Redesigning a small helical binder against a GNAT acetyltransferase

The target is a GNAT family N-acetyltransferase from Paenibacillaceae, and the chain used here may be only one domain of it. Enzymes of this family transfer an acetyl group from acetyl-coenzyme A to a substrate. Its sequence is: MNVTDLVRHARLVQVTRETLPEVHAMWLEAADWMKSQGINQWIASQLTLEAVDYCYSIGYMFIAKSDGESIGTFFLVKAEPDLWGDEGNQADCAYLHRLVVKRAYAGLGLGYRLLDLAAERLREQNLQVFRLDCMADSPKLNELYRKAGFTFRRRVDGDGWSANLYEKPLN

The site combines helix, strand and loop. Greasy and aromatic residues (W27, W42, F75, L83, W161) lie among acidic ones (E50, D53, E80, D82, D133), with H97 and R98 adding some positive character. The binder is a 65-residue minibinder. Its first helix carries contact residues from R20 to V27, a loop from K28 to about A34 reaches the target's strands, and a second helix returns past the target's Q46 and E50. The starting sequence was: MLTLSERLRELERILRRYNREYFKMVVKPFYFKASPEKLKEVFKKVKKQRKKVRKVKKEMEKELQ

A model of the two together, with the target as the first chain:
Amino acid sequence: MNVTDLVRHARLVQVTRETLPEVHAMWLEAADWMKSQGINQWIASQLTLEAVDYCYSIGYMFIAKSDGESIGTFFLVKAEPDLWGDEGNQADCAYLHRLVVKRAYAGLGLGYRLLDLAAERLREQNLQVFRLDCMADSPKLNELYRKAGFTFRRRVDGDGWSANLYEKPLN
Amino acid sequence: MLTLSERLRELERILRRYNREYFKMVVKPFYFKASPEKLKEVFKKVKKQRKKVRKVKKEMEKELQ
Repeated sequence: MNVTDLVRHARLVQVTRETLPEVHAMWLEAADWMKSQGINQWIASQLTLEAVDYCYSIGYMFIAKSDGESIGTFFLVKAEPDLWGDEGNQADCAYLHRLVVKRAYAGLGLGYRLLDLAAERLREQNLQVFRLDCMADSPKLNELYRKAGFTFRRRVDGDGWSANLYEKPLN
Repeated sequence: MLTLSERLRELERILRRYNREYFKMVVKPFYFKASPEKLKEVFKKVKKQRKKVRKVKKEMEKELQ
């Protein structure tokens, strides 16, 4: 399968309780890889199956598949006031978290493809604004979001971390 | 002294606070770091508070019958 077909054939599958362990495994793989690279962005001890189940119960969880293979996952919620303040409760917005492309499929533009698939899903639900965030000092993620058409809104600083907030109109 | 409706609103306010604390640690672990012990502690608070909310809601349903 060539790269063009892998990207073109990517489709979203809605997560069920039976597929939660698969999502959990992808979260752990991403955390382990980041740790191996000196990027302590996802803390593996906080990535329990119980945490995956909680996210499943409060949001919208997807596995991306291409030609029968799971290639990544992401999680969407409709509120994010901790980073966005009062704006984070606006009714027409959705917030993406836990974007993962499996390491076996890294470097093929699938991050952009998963963002496009998420945007299509949100448009189908008549949402108006697609939002997300990343560490301010993560050049790859910041570049990914800018190239995917997201506009920087502001930086939020916390104890030992800084986040860049991004949004993209869906219409 | 609180009515059931006032009690429910207070319990739901507390539940929202616990849910936000747990959500931050689960969804954004780099921004909101937590030990396994802290994660379990906050989750127990969420579960306990959910039970309190359900109990008051059941009492309110009985009063409406």

Every structure here was modelled, and every effect on binding was predicted from those models rather than measured.

The first mutant carried Y22W and K33Q. In the parent, Y22 on the first helix packed against the target's Y54, while K33 in the loop had no lasting partner. Together, the mutations were predicted to make binding weaker. The model gave no dependable placement for either new side chain. Tryptophan's extra bulk may have suited the spot beside Y54 poorly, but the pair was not separated.

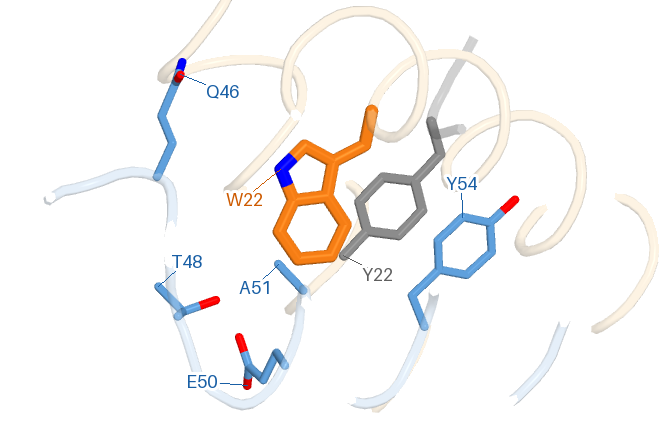
Close-up of Y22W, with the old side chain in gray, the new one in orange and the target's residues, including Y54, E50 and A51, in blue. In every panel, a dashed line is a polar contact in that particular model; a bond that most other predictions lack is treated as absent in the text.

The next mutant combined R20E, F23N, Y31E and F43V. R20 had formed salt bridges with the target's E80 and D82, and F23 had packed on Y54, I58 and V77. Y31 had sat against L83, W161 and A163 while hydrogen bonding to D133, and F43 had rested on E50. This set yielded what was predicted to be a far looser binder. No trustworthy interface emerged. A likely reason is charge: two new glutamates were placed where the target already presents E80, D82 and D133.

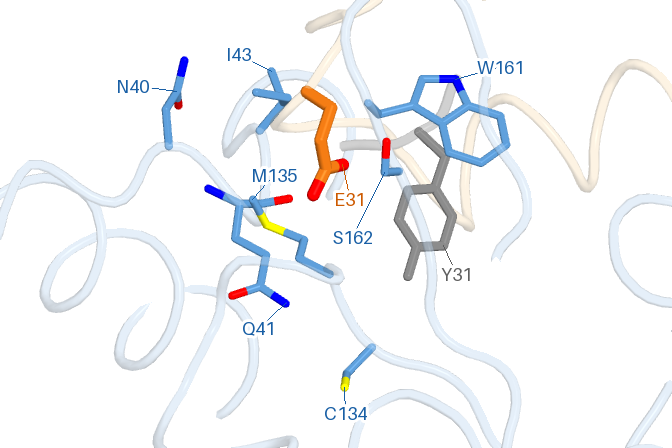
Close-up of Y31E, laid onto the earlier design's pose, with the target's C134, M135 and W161 among the residues drawn.

F30P was then tried alone. F30, in the loop, had packed on the target's N40, Q41, M135 and W161, and its backbone had hydrogen bonded to the backbone of Q41. This mutant was predicted to bind about as well as the parent, which stayed in place. P30 still packed on Q41 and M135, although R20 lost its contact with P81. Those two remaining contacts may have supplied most of what this position offers.

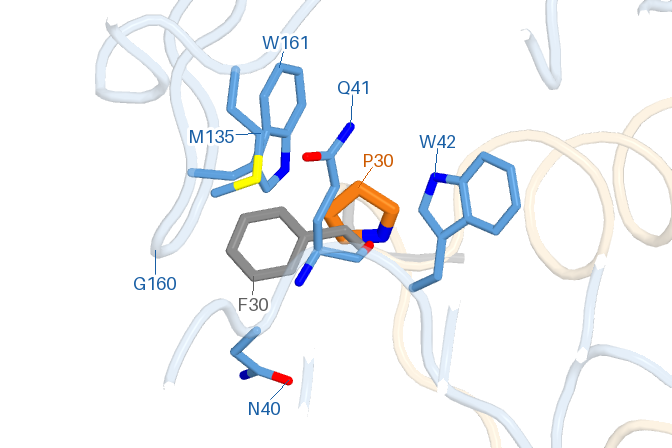
Close-up of F30P, with the target's Q41, W42, M135 and W161 among the residues drawn.

A broader mutant brought R20P, Y22S, F30M and K33R. It replaced the arginine facing E80 and D82, the tyrosine on Y54, the loop phenylalanine on Q41 and M135, and the unpartnered K33. Adding all four was predicted to leave binding no different, so the parent was kept. The pose shifted. P20 had no lasting contact, S22 hydrogen bonded to Y54, M30 kept Q41 and M135, and R33 packed on the target's I43. The new contacts may have offset the lost salt bridges, though the net result can't be divided among the mutations.

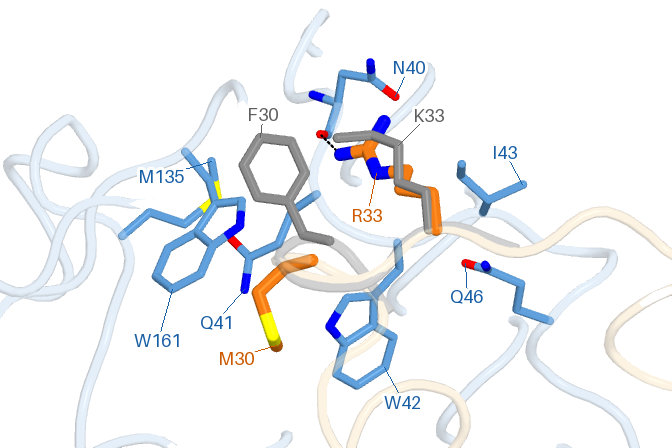
Close-up of F30M and K33R, with the target's Q41, I43 and M135 among the residues drawn.

The next four mutations all lay on the first helix: R20H, K24Y, V26T and V27I. R20 paired with E80 and D82, and K24 packed on D82. V26 packed on A51 while its backbone hydrogen bonded to R98, and V27 lay against H97. The result was predicted to be a much looser binder, with no reliable pose for the new residues. Losing the positive charge of both R20 and K24 opposite the target's acidic patch may have contributed.

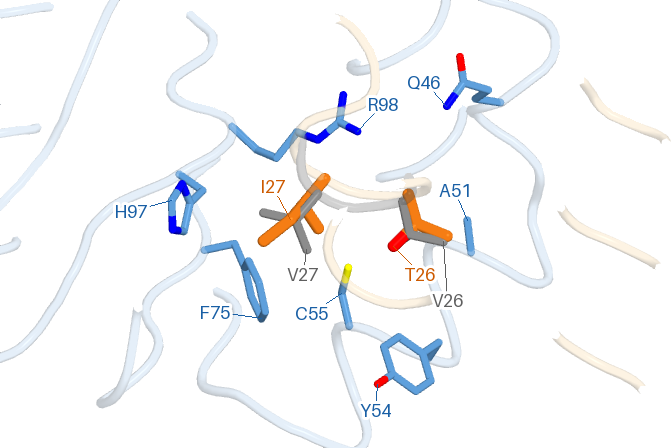
Close-up of V27I and V26T, laid onto the earlier design's pose, with the target's A51, F75, H97 and R98 among the residues drawn.

M25D, V26W, K33N and A34H were tested together. M25 had used its backbone to hydrogen bond to the target's Q46, V26 had packed on A51, K33 had no steady partner, and A34 made only slight contact with Q46. This mutant would bind far worse, according to the prediction. The modelled interface was again unreliable. Tryptophan may have been too large for the space beside A51, but three other mutations came with it.

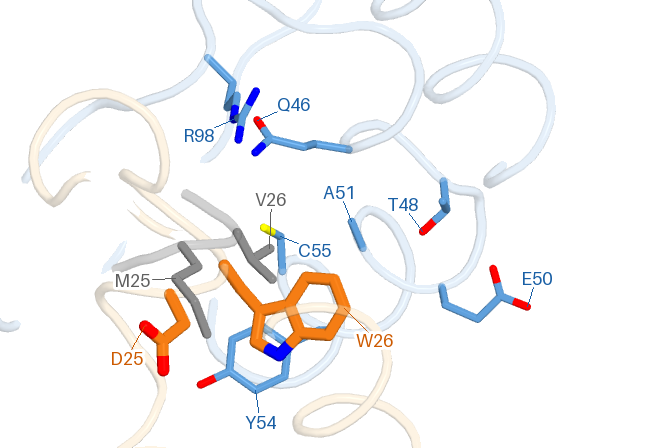
Close-up of V26W and M25D, with the target's Q46, A51 and R98 among the residues drawn.

N19S and F43L came next. N19, near the start of the contact region, had only grazed the target's Y54, and F43 on the second helix had packed on E50. Adding both was predicted to make binding tighter, and this mutant became the parent. The backbone of S19 now hydrogen bonded to Y54, L43 still packed on E50, and Y31 gained contact with M135. The added hydrogen bond is a plausible source of the gain, but the two mutations were never separated.

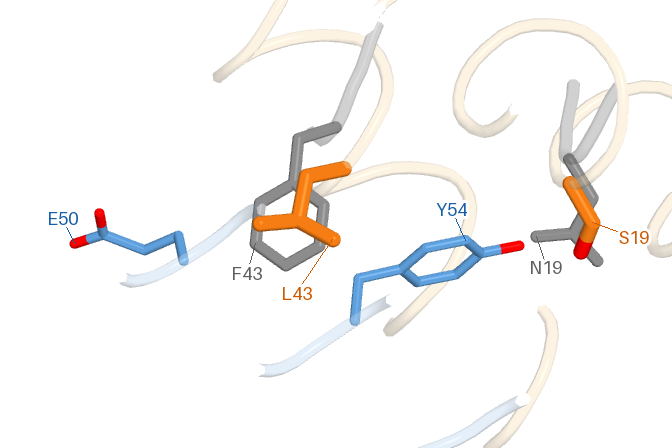
Close-up of N19S and F43L, with the target's E50 and Y54 drawn.

V26L and P29N were applied to this new parent. V26 packed on A51 with its backbone bonded to R98, and P29 in the loop packed on the target's I43 and Q46. The pair yielded a predicted looser binder. L26 kept both of V26's interactions, but N29 made only light contact with Q41, I43 and Q46. F32 gained D82, while F23 lost Y54 and Y31 lost M135. The weakened packing at position 29 may have mattered.

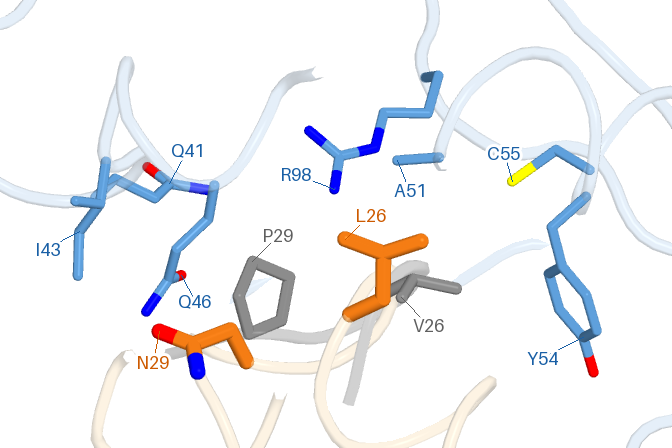
Close-up of V26L and P29N, with the target's I43, Q46, A51 and R98 among the residues drawn.

P29N was also tried by itself in the same parent, where P29 packed on I43 and Q46. On its own it was predicted to bind worse, so V26L need not have been to blame in the preceding pair. N29 still packed on I43 and Q46, but R20 lost P81 and F23 lost Y54. A polar side chain beside I43 may be less favorable than proline, although the direct contacts alone don't account for the drop.

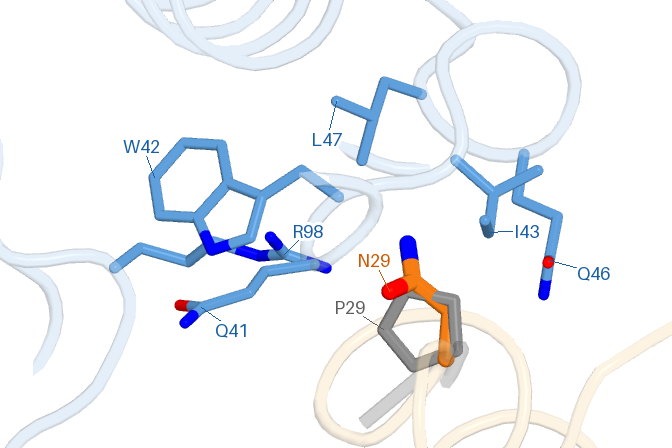
Close-up of P29N, with the target's Q41, I43 and Q46 among the residues drawn.

Another mutant carried R20V, M25Y, V26S and R50A. In this parent R20 packed on P81, M25's backbone bonded to Q46, V26 held A51 and R98, and R50 on the second helix packed on Y54. Adding the four was predicted to make binding weaker. None of the replacements settled into a dependable pose. Two arginines were lost opposite a largely acidic surface, which may have hurt, though the other two mutations could have contributed.

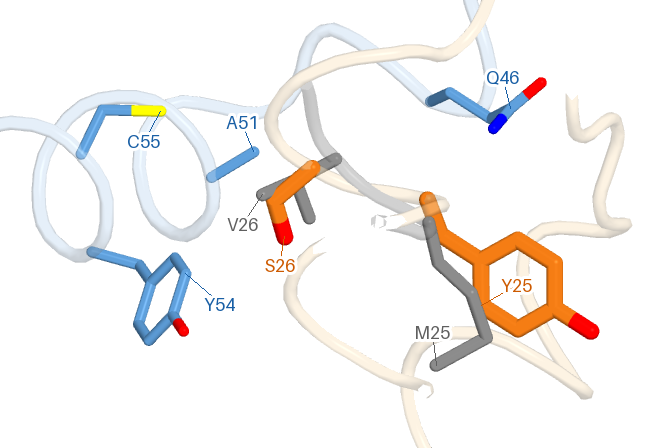
Close-up of V26S and M25Y, with the target's Q46, A51 and Y54 among the residues drawn.

On the second helix, L43M and V46N were combined. L43 packed on the target's E50, and V46 only brushed Y54. The outcome was a much looser binder, as predicted, and neither new side chain had a reliable placement. Asparagine's polarity may have suited position 46 less well than valine, but contacts this modest do not explain so large a loss.

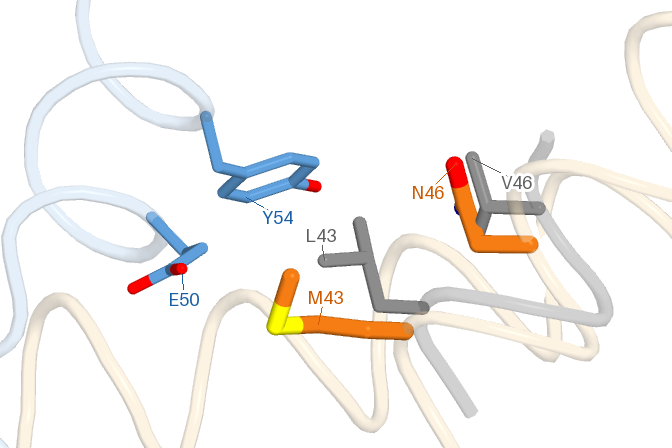
Close-up of L43M and V46N, with the target's E50 and Y54 drawn.

The loop mutations P29F and F30Y followed. P29 packed on I43 and Q46, and F30 on N40, Q41, M135 and W161. This mutant was expected to bind far worse, and its interface could not be modelled with confidence. Since position 30 had accepted proline alone, the bulky phenylalanine at 29 is the likelier problem, but that remains a guess.

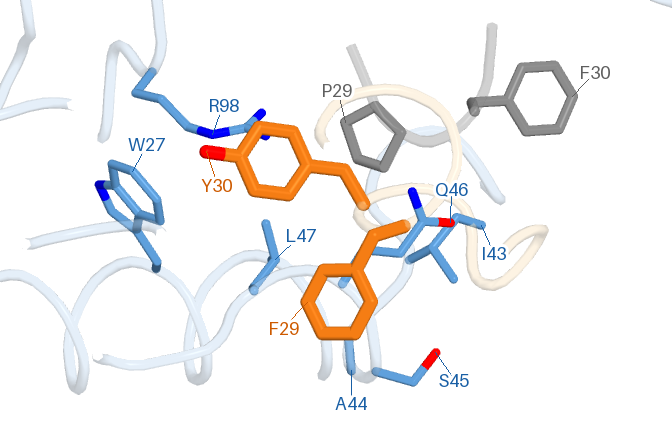
Close-up of P29F and F30Y, laid onto the earlier design's pose, with the target's I43, Q46 and L47 among the residues drawn.

V26F and K28L were made together. V26 packed on A51 and used its backbone to reach R98, while K28 hydrogen bonded to H97 and formed a salt bridge with D133. Adding both was predicted to make binding tighter, and the mutant became the parent. F26 kept the backbone bond and now packed on W27, L47, A51, C55 and R98. L28 gave up the polar contacts and packed on L83. The larger aromatic surface at 26 probably repaid the lost salt bridge, though the two mutations were not tested apart.

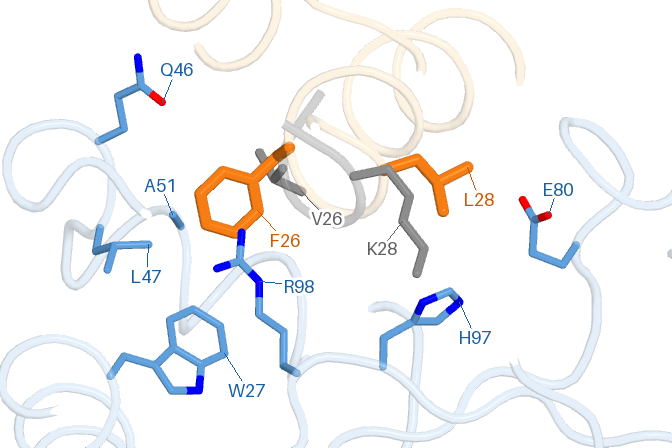
Close-up of V26F and K28L, with the target's W27, L47, A51 and R98 among the residues drawn.

L39V was a single mutation on the second helix, where L39 packed on the target's Q46. It yielded a tighter binder, by prediction, and was carried forward. V39 still packed on Q46, and F26 now touched Q46 too. The smaller side chain may have let F26 share that residue.

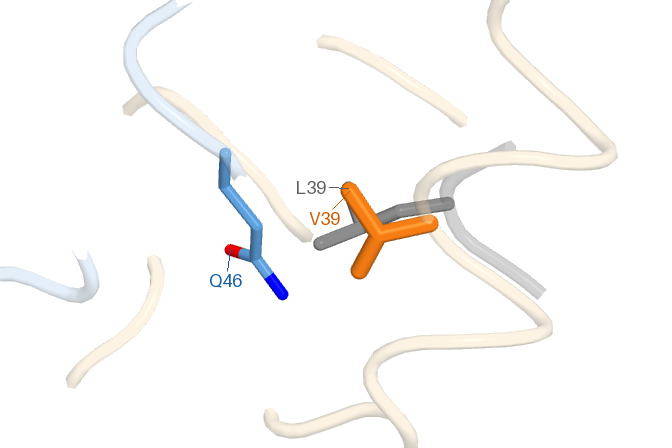
Close-up of L39V, with the target's Q46 drawn.

P29N returned in this parent, accompanied by K33P, V42T and L64A. None of the four original residues had a steady target contact here, P29 included. This mutant was predicted to bind better and became the parent. The side chain of N29 hydrogen bonded to the backbone of Q41, while P33, T42 and A64 touched nothing lasting. F23 gained H97, and R50 gained a hydrogen bond to S57. The polar contact at 29 is a reasonable partial explanation, but the other three mutations may have helped in ways the contacts don't show.

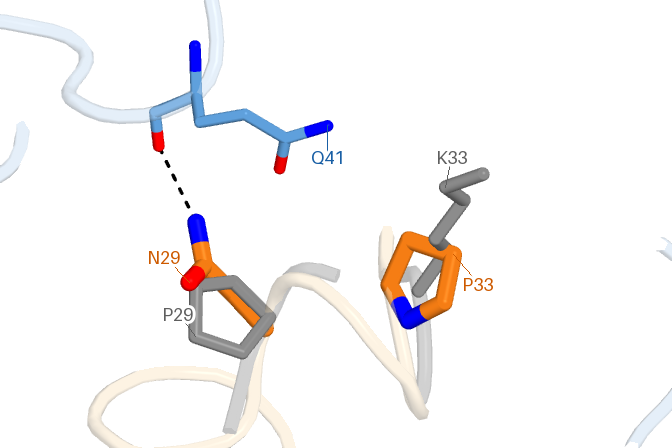
Close-up of P29N and K33P, with the target's Q41 drawn.

F30P was tried again in this changed setting, where F30 packed on Q41, W42 and M135. Adding it was predicted to make binding no different, and the parent stayed. P30 kept Q41 and M135. N29 lost its bond to Q41, while the side chain of Y31 gained one to the backbone of M135. That exchange may explain the balance.

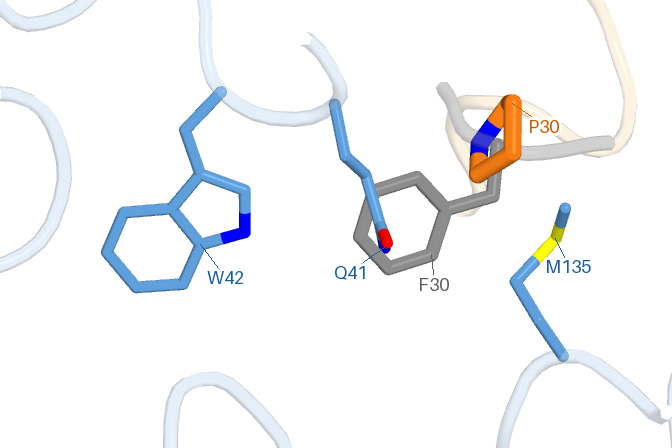
Close-up of F30P, with the target's Q41, W42 and M135 drawn.

F23L, F26L, V27D and N29Q were then combined. F23 packed on I58, F75, V77, E80 and H97, and F26 on W27, Q46, L47, A51, C55 and R98. V27 lay against F75 and H97, and N29 bonded to Q41. The set yielded a far looser binder, by prediction, with no dependable interface. Losing two aromatic rings from the center of the contact area probably contributed, though the charge added at 27 could have as well.

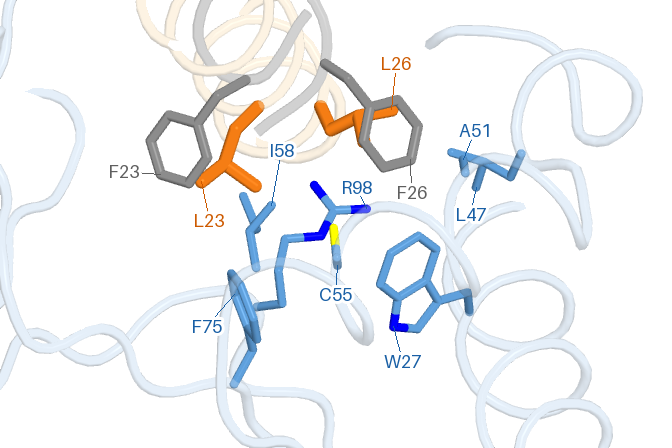
Close-up of F26L and F23L, with the target's W27, A51, I58 and F75 among the residues drawn.

Finally, F32K changed a loop phenylalanine that packed on the target's D82. This mutant was predicted to bind far worse, and no confident placement was found for K32. Charge alone would have made lysine look reasonable beside D82, so the listed contacts do not explain the result. The phenylalanine's size or greasy character may matter more than its one contact suggests.

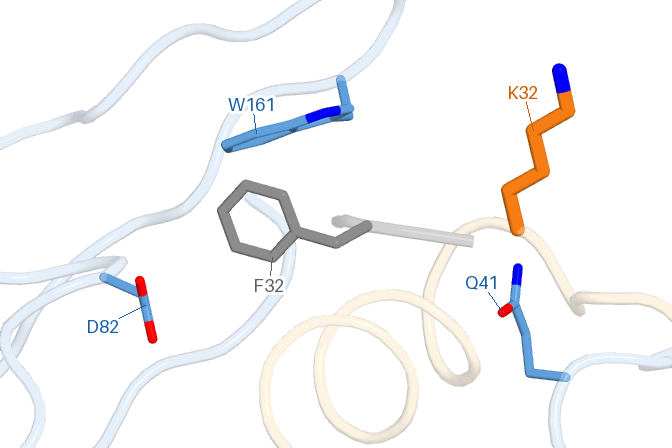
Close-up of F32K, laid onto the earlier design's pose, with the target's Q41, D82 and W161 drawn.

The best design was therefore the parent that entered those last three comparisons, carrying N19S, V26F, K28L, P29N, K33P, L39V, V42T, F43L and L64A. It was predicted to bind far better than the starting design. Its sequence is: MLTLSERLRELERILRRYSREYFKMFVLNFYFPASPEKVKETLKKVKKQRKKVRKVKKEMEKEAQ

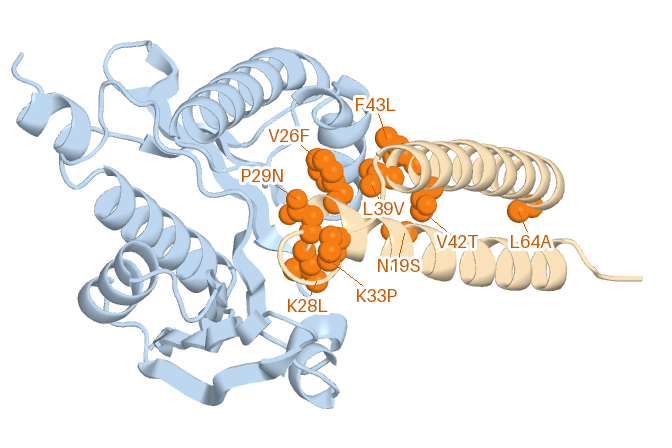
The whole final complex, with the target in pale blue, the binder in pale orange and the side chains that differ from the start shown as orange spheres.

For this target, the predictions favor a first helix with an aromatic core. F23 reaches I58, F75, V77 and H97, and F26 covers W27, L47, A51 and C55. Large aromatic side chains look best at both positions, although tryptophan at 26 appeared only in a poor group, and leucine at either was never cleanly judged. R20 and K24 place positive charge near D82, and R50 and K47 do the same near D53 and E50. Acidic residues facing this surface are best avoided, but R20 is not strictly indispensable, since a group containing R20P held level.

In the loop, Y31 joins greasy packing on L83 and W161 to hydrogen bonds with D133 and the backbone of C134, so an aromatic residue with a hydroxyl suits it. F32 should stay aromatic, since lysine alone was predicted to be very costly. Position 30 is more forgiving, with proline matching phenylalanine in two settings. Position 29 depends on its surroundings: asparagine was unfavorable alone in an earlier parent, yet belonged to a favorable group later, when it could bond to Q41. Bulk there looks risky.

On the second helix, modest greasy side chains are favored: valine at 39 against Q46, the clearest single gain, and leucine at 43 against E50. Valine and methionine at 43 appeared only in groups that fared badly, so their own effects remain open.